# Designing a small binder for a DUF1844 protein

The most distinctive residue of this site was a proline, sitting in a loop of the target with a valine next to it. Beside the loop lay a helical surface of aromatic, polar and charged side chains. The target was a DUF1844 domain-containing protein from the Bacteroidota/Chlorobiota group, and the binder was a miniprotein of 94 residues.

The target sequence: MEKVNELFKSLVYSFHFQTMMNLGKIKNPVSDKIEKDLNAAEMSIDILEMLKTKTAGNLDESEVRFLDAVLTEVRMNYASEKSKPEEITDSGKEEEKNT

The starting binder: SLEKAKEKLKSKGFKEKEVKSPIDMVASFIEKGGDNYLLIYYILQPFLNFIENAMRELESKGETDSKTYRRLRIYKIVSNFFIEKAKEKIEASN

Backbone model:
């Protein structure tokens, strides 16, 4: 059914939106701020990967293309953000945790 | 269509600089859907619900005079404008 397929795509897109917000590519509309959270972004990507695995063989061609395009985009942006050194300023984290 | 959304917001007293970012965000959702108006409709509905829930939270606190509430009103107006356009296109293609 066309409705079922478009509902699936909208679910995929909602995780795309959450991921892009957490990667700092989209402002949070409530706070009007860029708010990065790479752990949350990774979790949303893991959910998208799970959807691909669990739906294998049950999607039509347009759904497969949509999901794959979203996955490609979020994986690329995640890798780009992960390669930035700005988050890693503290080589002594274990010393801070000794308390 | 984007120009008509801007005109509607301008007629309600919103300034160009206030509306640009919300319009750009909603337009990005629409670009993802392309000519698939049913997909556009389903993408915009959860976003509108999120905006409306945030507005209801501020209403319950009496914070309807805030810049945040004003911005959420803009998101609501733009989202509704494009939801109605998508509905018209879906009905016309049936």

Structures and outcomes alike were computed rather than measured, with each edit's effect inferred from a predicted interface.

That proline was the target's P29. At the start, the binder's M25, F50, I51 and Y75 gathered around it, and the binder's R71 hydrogen-bonded to the loop's backbone. Binder helices 2 and 3 also covered the target's helix from E2 to F17. Every edit was to the binder, and each trial was built on and compared with the best design so far, the incumbent.

## Around the proline loop

Trial 1 combined F29H, N36H, F50I and R71K, and with those edits binding was likely to be far poorer. The binder's F29 had rested against target Y13 and F17, its N36 had hydrogen-bonded to target E6, and its F50 had covered P29 and V30. R71, in helix 4, had bonded to the backbone of those same loop residues and leaned on target D32. The variant had no reliable placement, and no single edit could be blamed.

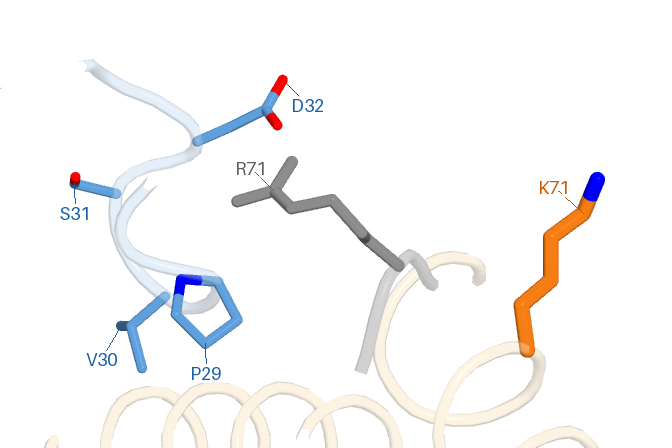
R71K, laid onto the incumbent's pose near target P29, V30, S31 and D32, with the old side chain gray, the new one orange and the target's residues blue. These views use one predicted model apiece and draw its polar contacts as dashes; the text counts only contacts that most of the models share.

Trial 2 brought L39V, F50M, T68I and R71T, and as a result predicted affinity fell steeply. In helix 3, L39 had lain against target K9, while in helix 4, T68 had only grazed target V30. Methionine replaced a rigid ring with a flexible chain, and threonine was much shorter than arginine. Either could have loosened the hold on the loop, but the model gave no dependable complex to inspect.

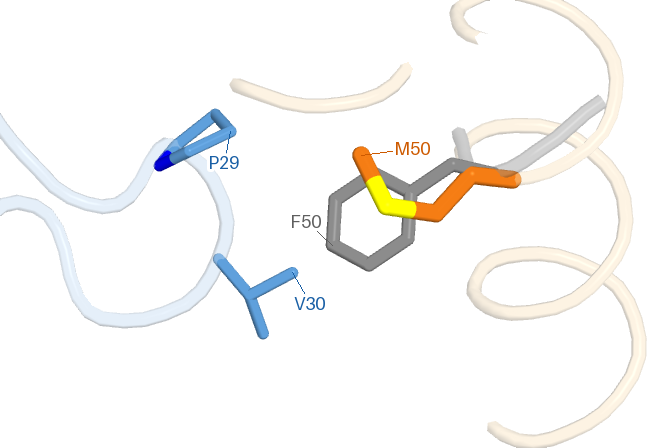
F50M beside target P29 and V30, with the variant superimposed on the incumbent's pose.

Trial 3, L39I and R71K in the binder, greatly weakened predicted binding. Both edits looked conservative, yet the docking became uncertain. Isoleucine changed the shape of the side chain next to target K9. Lysine kept the positive charge, but lacked arginine's flat guanidinium group, which can donate hydrogen bonds to neighboring backbone carbonyls at once.

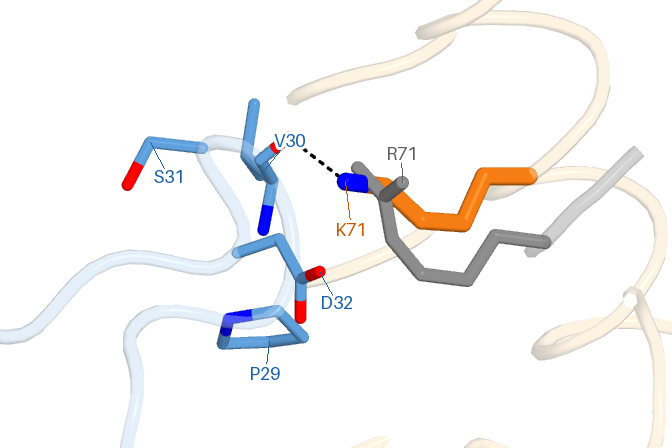
R71K beside target P29, V30, S31 and D32.

Trial 4 paired F47L with R71Q, which, per the model, probably impaired recognition of the target severely. F47, in helix 3, had only brushed target F17 and P29, whereas R71 had bonded directly to the loop. With no trustworthy pose, this trial could not separate the two.

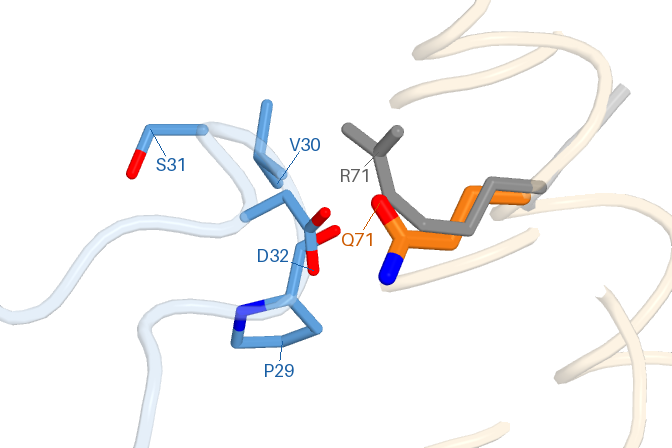
R71Q, overlaid on the incumbent's pose, with target P29, V30, S31 and D32.

Trial 5 made R71Q alone, and the takeaway was that predicted binding deteriorated sharply. This one edit was enough to lose a credible complex, so F47L was not needed to explain the previous result. Glutamine can donate hydrogen bonds, but it is shorter and uncharged. I would infer that the backbone of target P29 and V30 called for arginine's reach and geometry, perhaps helped by its charge near target D32.

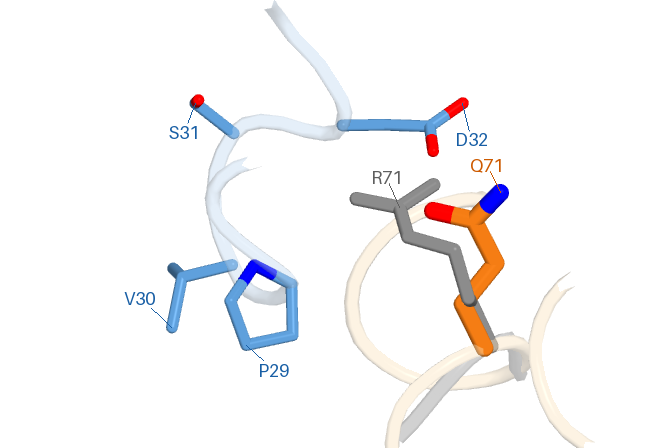
R71Q on its own, placed in the incumbent's pose next to target residues P29 through D32.

## Along helix 3 and its neighbors

In trial 6, the binder with L38M and A54V was expected to bind far less avidly than the incumbent. L38, early in helix 3, had packed against target E2 and E6, and A54, farther along, had just reached target V30. Methionine might have fitted less snugly, or valine might have crowded the loop. No convincing pose emerged to decide between them.

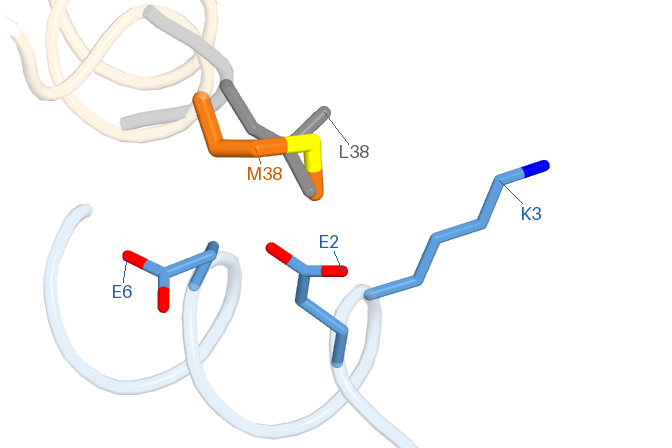
L38M near target E2, K3 and E6, shown in the incumbent's pose.

Trial 7 made L39I and Y42H, and binding was likely to be comparable. Binder position 39 traded target K9 for F66, and position 42 kept target E6 while trading L7 for S10. The binder's P46, F47 and F50 gained contacts with target S14, P29 and F17, respectively. Meanwhile, N36 lost its bond to E6, L38 left E2, and I43 left S10. Gains and losses apparently balanced, and the starting design stayed. Isoleucine's being tolerated here also pointed toward R71K as the problem in trial 3.

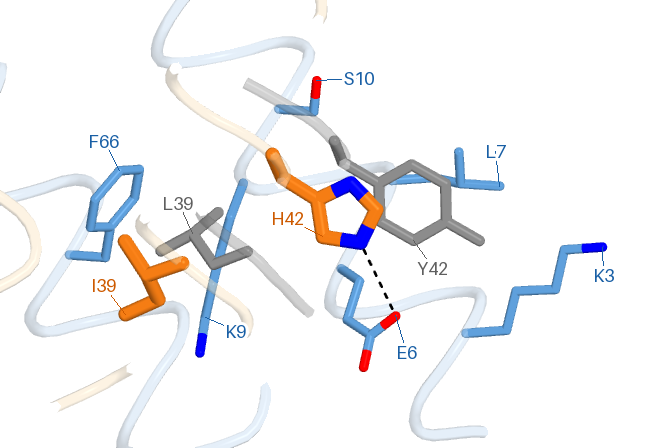
Y42H and L39I among target K3, E6, L7, K9, S10 and F66.

Trial 8 introduced A54R and R71K, and computed affinity dropped a long way as a result. An arginine now stood where a small alanine had skimmed target V30, but it did not make up for the one removed from position 71. The binder found no secure placement. Its new bulk might have done harm too, although that edit was never tested alone.

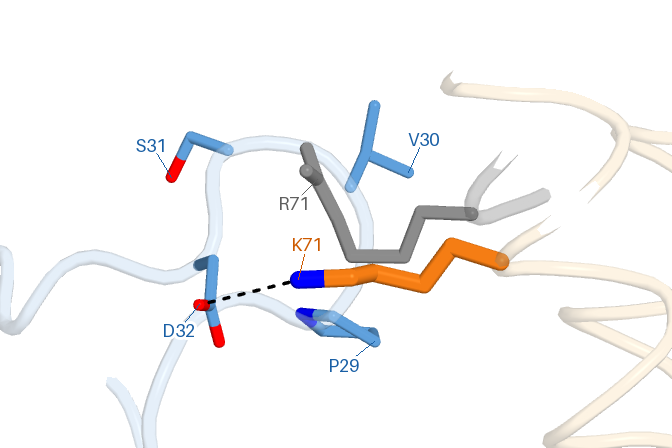
R71K against the target loop at P29, V30, S31 and D32.

Trial 9, F29Y with F47H, weakened modelled binding drastically. The binder's F29, in helix 2, had met the rings of target Y13 and F17, and F47 had lain at the fringe of F17 and P29. Both edits kept a ring but added polar atoms, which are costly to bury without a partner. That was only a plausible explanation, since the pose was unresolved.

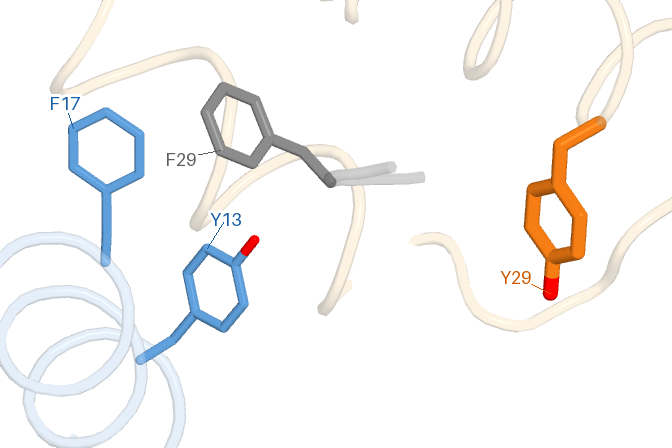
Binder F29Y facing target Y13 and F17, superimposed on the incumbent's pose.

Trial 10 was the single edit P46Q, and per the model it probably enhanced recognition by a wide margin. The proline, in the middle of helix 3, had made no lasting contact. Glutamine reached target S10, packed against it and formed a hydrogen bond, while the binder's F47 settled onto P29. Replacing proline also restored a backbone NH, which may have steadied the helix.

There were losses as well: the binder's M25 left target K27, its I51 left P29, and its K32 lost a salt bridge to target E73. Evidently the gains mattered more, and the P46Q design became the incumbent.

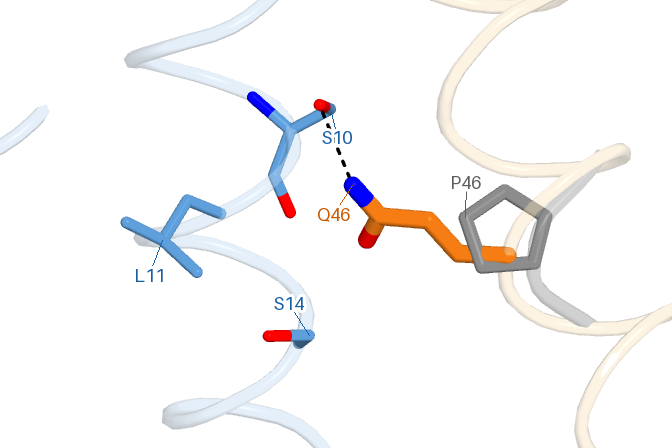
P46Q alongside target S10, L11 and S14.

For trial 11, with L38H and L39K, the takeaway was a steep decline in predicted binding. These leucines had been lying against target E6, K9 and S10. Charged side chains have carbon stems, and the leucines probably packed on those. The replacements gave up hydrophobic surface, and the lysine may have repelled target K9, though no firm pose was available to confirm it.

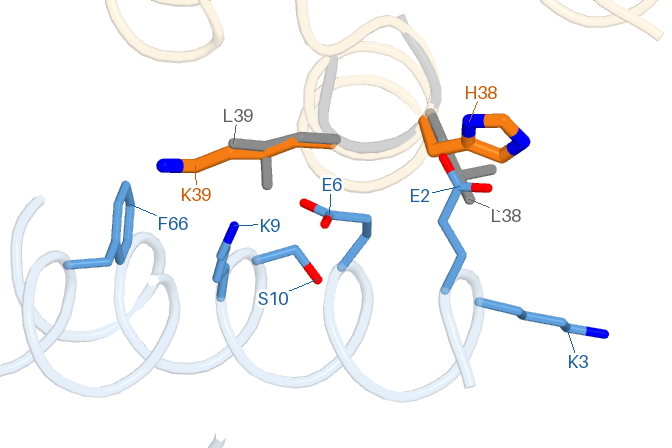
L39K and L38H, laid onto the incumbent's pose, with target E2, K3, E6, K9, S10 and F66.

In trial 12, the binder carrying L39K and F50I was expected to bind much less avidly than the incumbent, and it could not be placed with confidence. Lysine again sat where leucine had met target K9 and S10. Isoleucine removed the ring over P29 and V30, and aromatic faces make good partners for proline. Both changes were suspect, and neither was isolated.

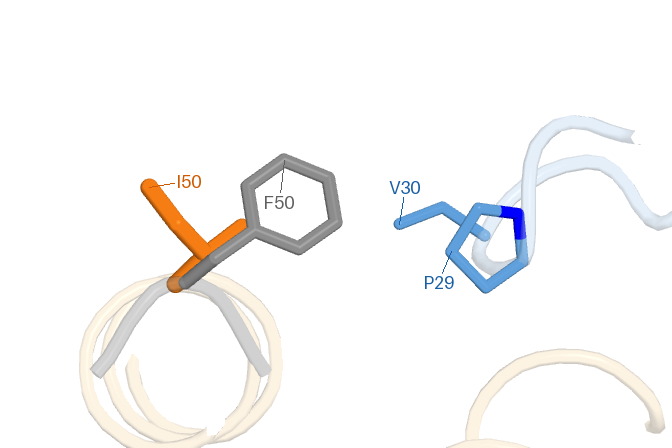
F50I next to target P29 and V30, overlaid on the incumbent's pose.

## The rim of the loop

Trial 13 made M25Q, F47I, R71V and Y75I, with which binding was likely to be much poorer. M25, in helix 2, had touched target F17 and P29, and the rings of F47 and Y75 had also met the proline. These edits thinned that hydrophobic enclosure, and valine's side chain could offer the loop no hydrogen bonds. Any of them might have contributed to the loss of a defined pose.

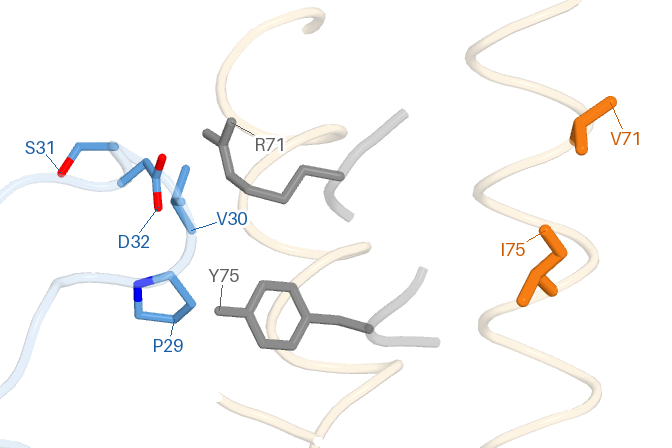
R71V and Y75I around target P29, V30, S31 and D32, shown in the incumbent's pose.

Trial 14 made S21E, and predicted affinity held about level. The serine, in helix 2, had scarcely reached target K27. Glutamate formed a salt bridge with that lysine, and the binder's I51 regained P29, but the new negative charge also came close to target D32. Attraction and repulsion may have cancelled, and the edit was not carried forward.

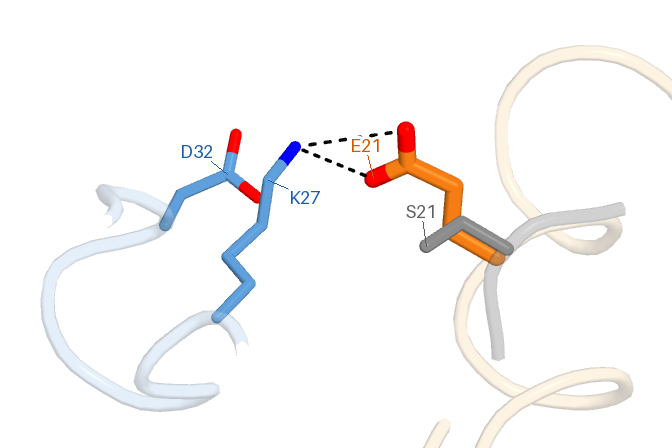
S21E with target K27 and D32.

## The target's helical face and the loop beside it

Trial 15, K32A and Y42F in the binder, strengthened predicted binding. Alanine still touched target Y13, and the lysine it replaced had already lost its salt bridge. Phenylalanine lay against target K3, E6 and L7, just as tyrosine had, and the binder's L39 added a contact with target F66. Shedding polar groups that had no partner may have helped, but the largely unchanged contacts did not say which edit deserved credit. Both joined the incumbent.

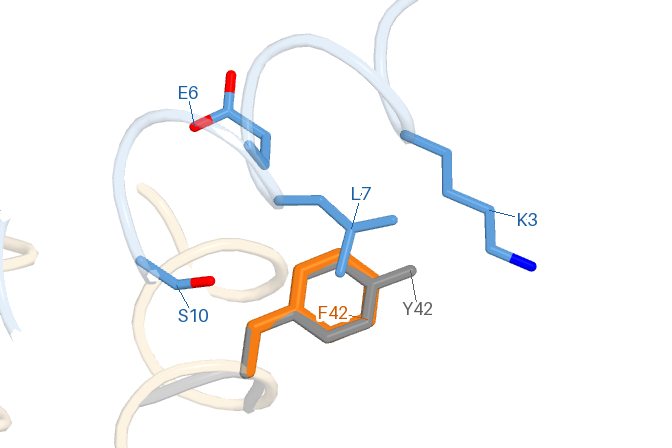
Y42F against target K3, E6, L7 and S10.

Trial 16 combined L39A and Y75S, which the model suggested would badly impair recognition. L39 had by now been spanning target K9, S10 and F66, while Y75, in helix 4, had flanked P29. Shrinking both probably left gaps on the helical face and at the loop together, and no reliable arrangement was found.

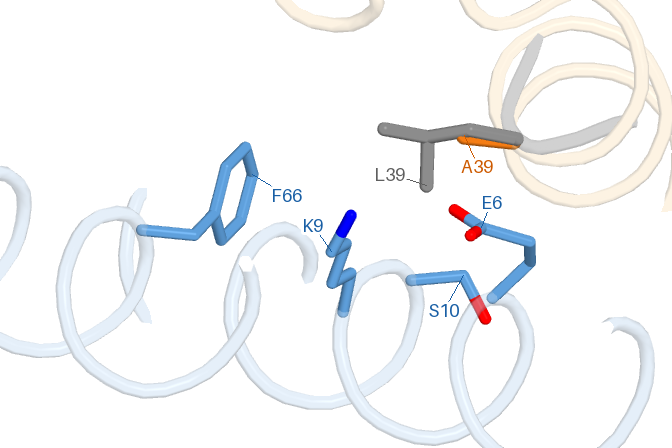
L39A, placed in the incumbent's pose, near target E6, K9, S10 and F66.

Trial 17 brought A32V, L38D, F42T and R71K, and the takeaway was that computed binding deteriorated greatly. Valine added bulk beside target Y13, aspartate put a negative charge where leucine had met E2, K3 and E6, and threonine removed the ring lying on K3, E6 and L7. The arginine at the loop was gone too. The docking was too uncertain to apportion the damage.

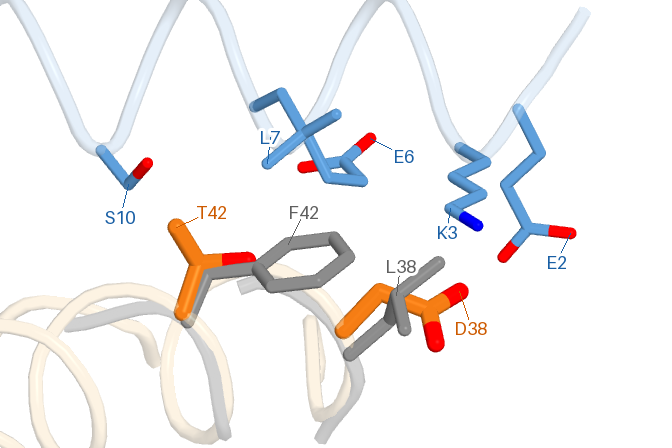
F42T and L38D with target E2, K3, E6, L7 and S10, superimposed on the incumbent's pose.

In trial 18, the binder with I43W, Q46L, R71E and Y75R was predicted to bind far less avidly than the incumbent. Tryptophan was much larger than the isoleucine that had fitted against target S10 and Y13, and leucine could not keep glutamine's hydrogen bond to S10. At the loop, the charge near target D32 was reversed and a ring beside P29 was removed. With no credible pose, these all remained candidate causes.

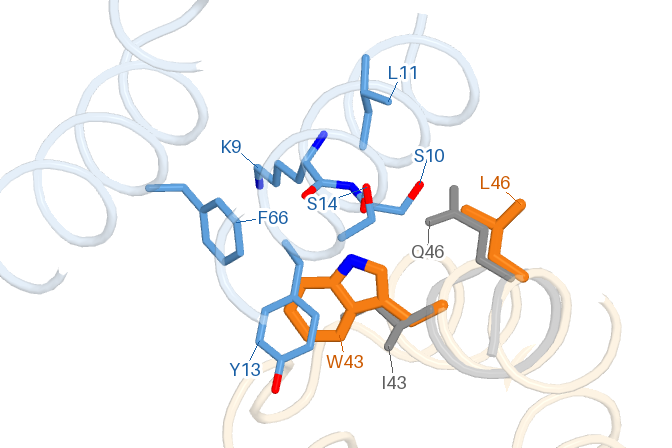
Q46L and I43W, overlaid on the incumbent's pose, among target K9, S10, L11, Y13, S14 and F66.

Trial 19 made A5V, K12E, N36S and F50Y, and with them binding was likely to be better. Binder positions 5 and 12, in helix 1, made no consistent target contact before or after. Serine, in the loop before helix 3, kept the hydrogen bond to target E6, and tyrosine kept a ring over P29 and V30. The binder's L39 gained E6, and its A54 closed onto V30. The fit appeared slightly snugger, though no one edit could take the credit, and all four were kept.

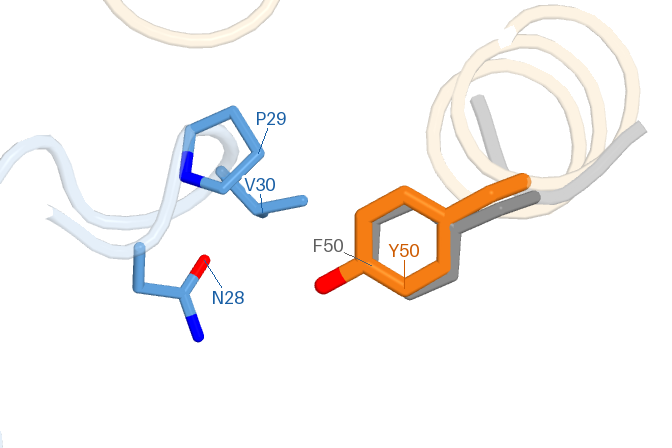
F50Y beside target N28, P29 and V30.

## What this target wanted

The design from trial 19 was the best overall, with a confidently modelled interface and far better predicted binding than the start. It carried A5V, K12E, K32A, N36S, Y42F, P46Q and F50Y.

Its sequence: SLEKVKEKLKSEGFKEKEVKSPIDMVASFIEAGGDSYLLIYFILQQFLNYIENAMRELESKGETDSKTYRRLRIYKIVSNFFIEKAKEKIEASN

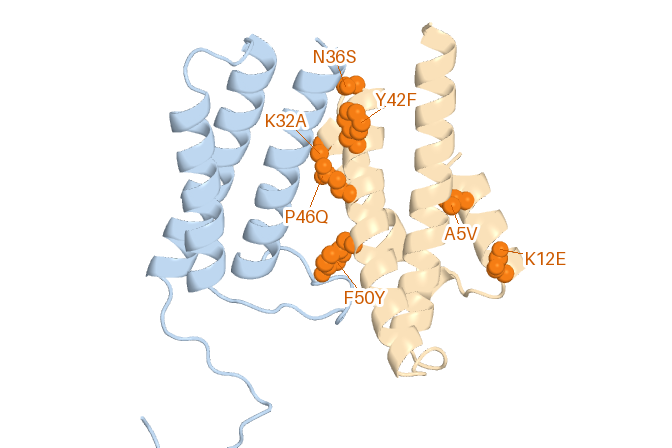
The whole final complex, with the target pale blue, the binder pale orange and the side chains that differ from the start as orange spheres.

At the target's loop, the predictions favored arginine at binder position 71, bonded to the backbone of P29 and V30. Every variant that replaced it fared far worse, although only glutamine was tested alone. Around it they favored a hydrophobic enclosure, with M25, F47, Y75 and an aromatic residue at 50 on the proline, and A54, T68 and L72 against the valine.

On the target's helical face, they favored glutamine at binder position 46, bonded to S10, which gave the largest gain. Beside it they favored leucines at 38 and 39, phenylalanines at 29 and 42, isoleucine at 43, alanine at 32, and a small polar residue at 36 to bond with target E6. Most of those preferences rested on grouped edits and were less certain.

The things to avoid, by these predictions, were proline at 46, any replacement for R71 among those tried, charged side chains at 38 and 39, and the loss of the rings around the target's proline. A salt bridge added at the rim, with a like charge close by, brought no predicted benefit.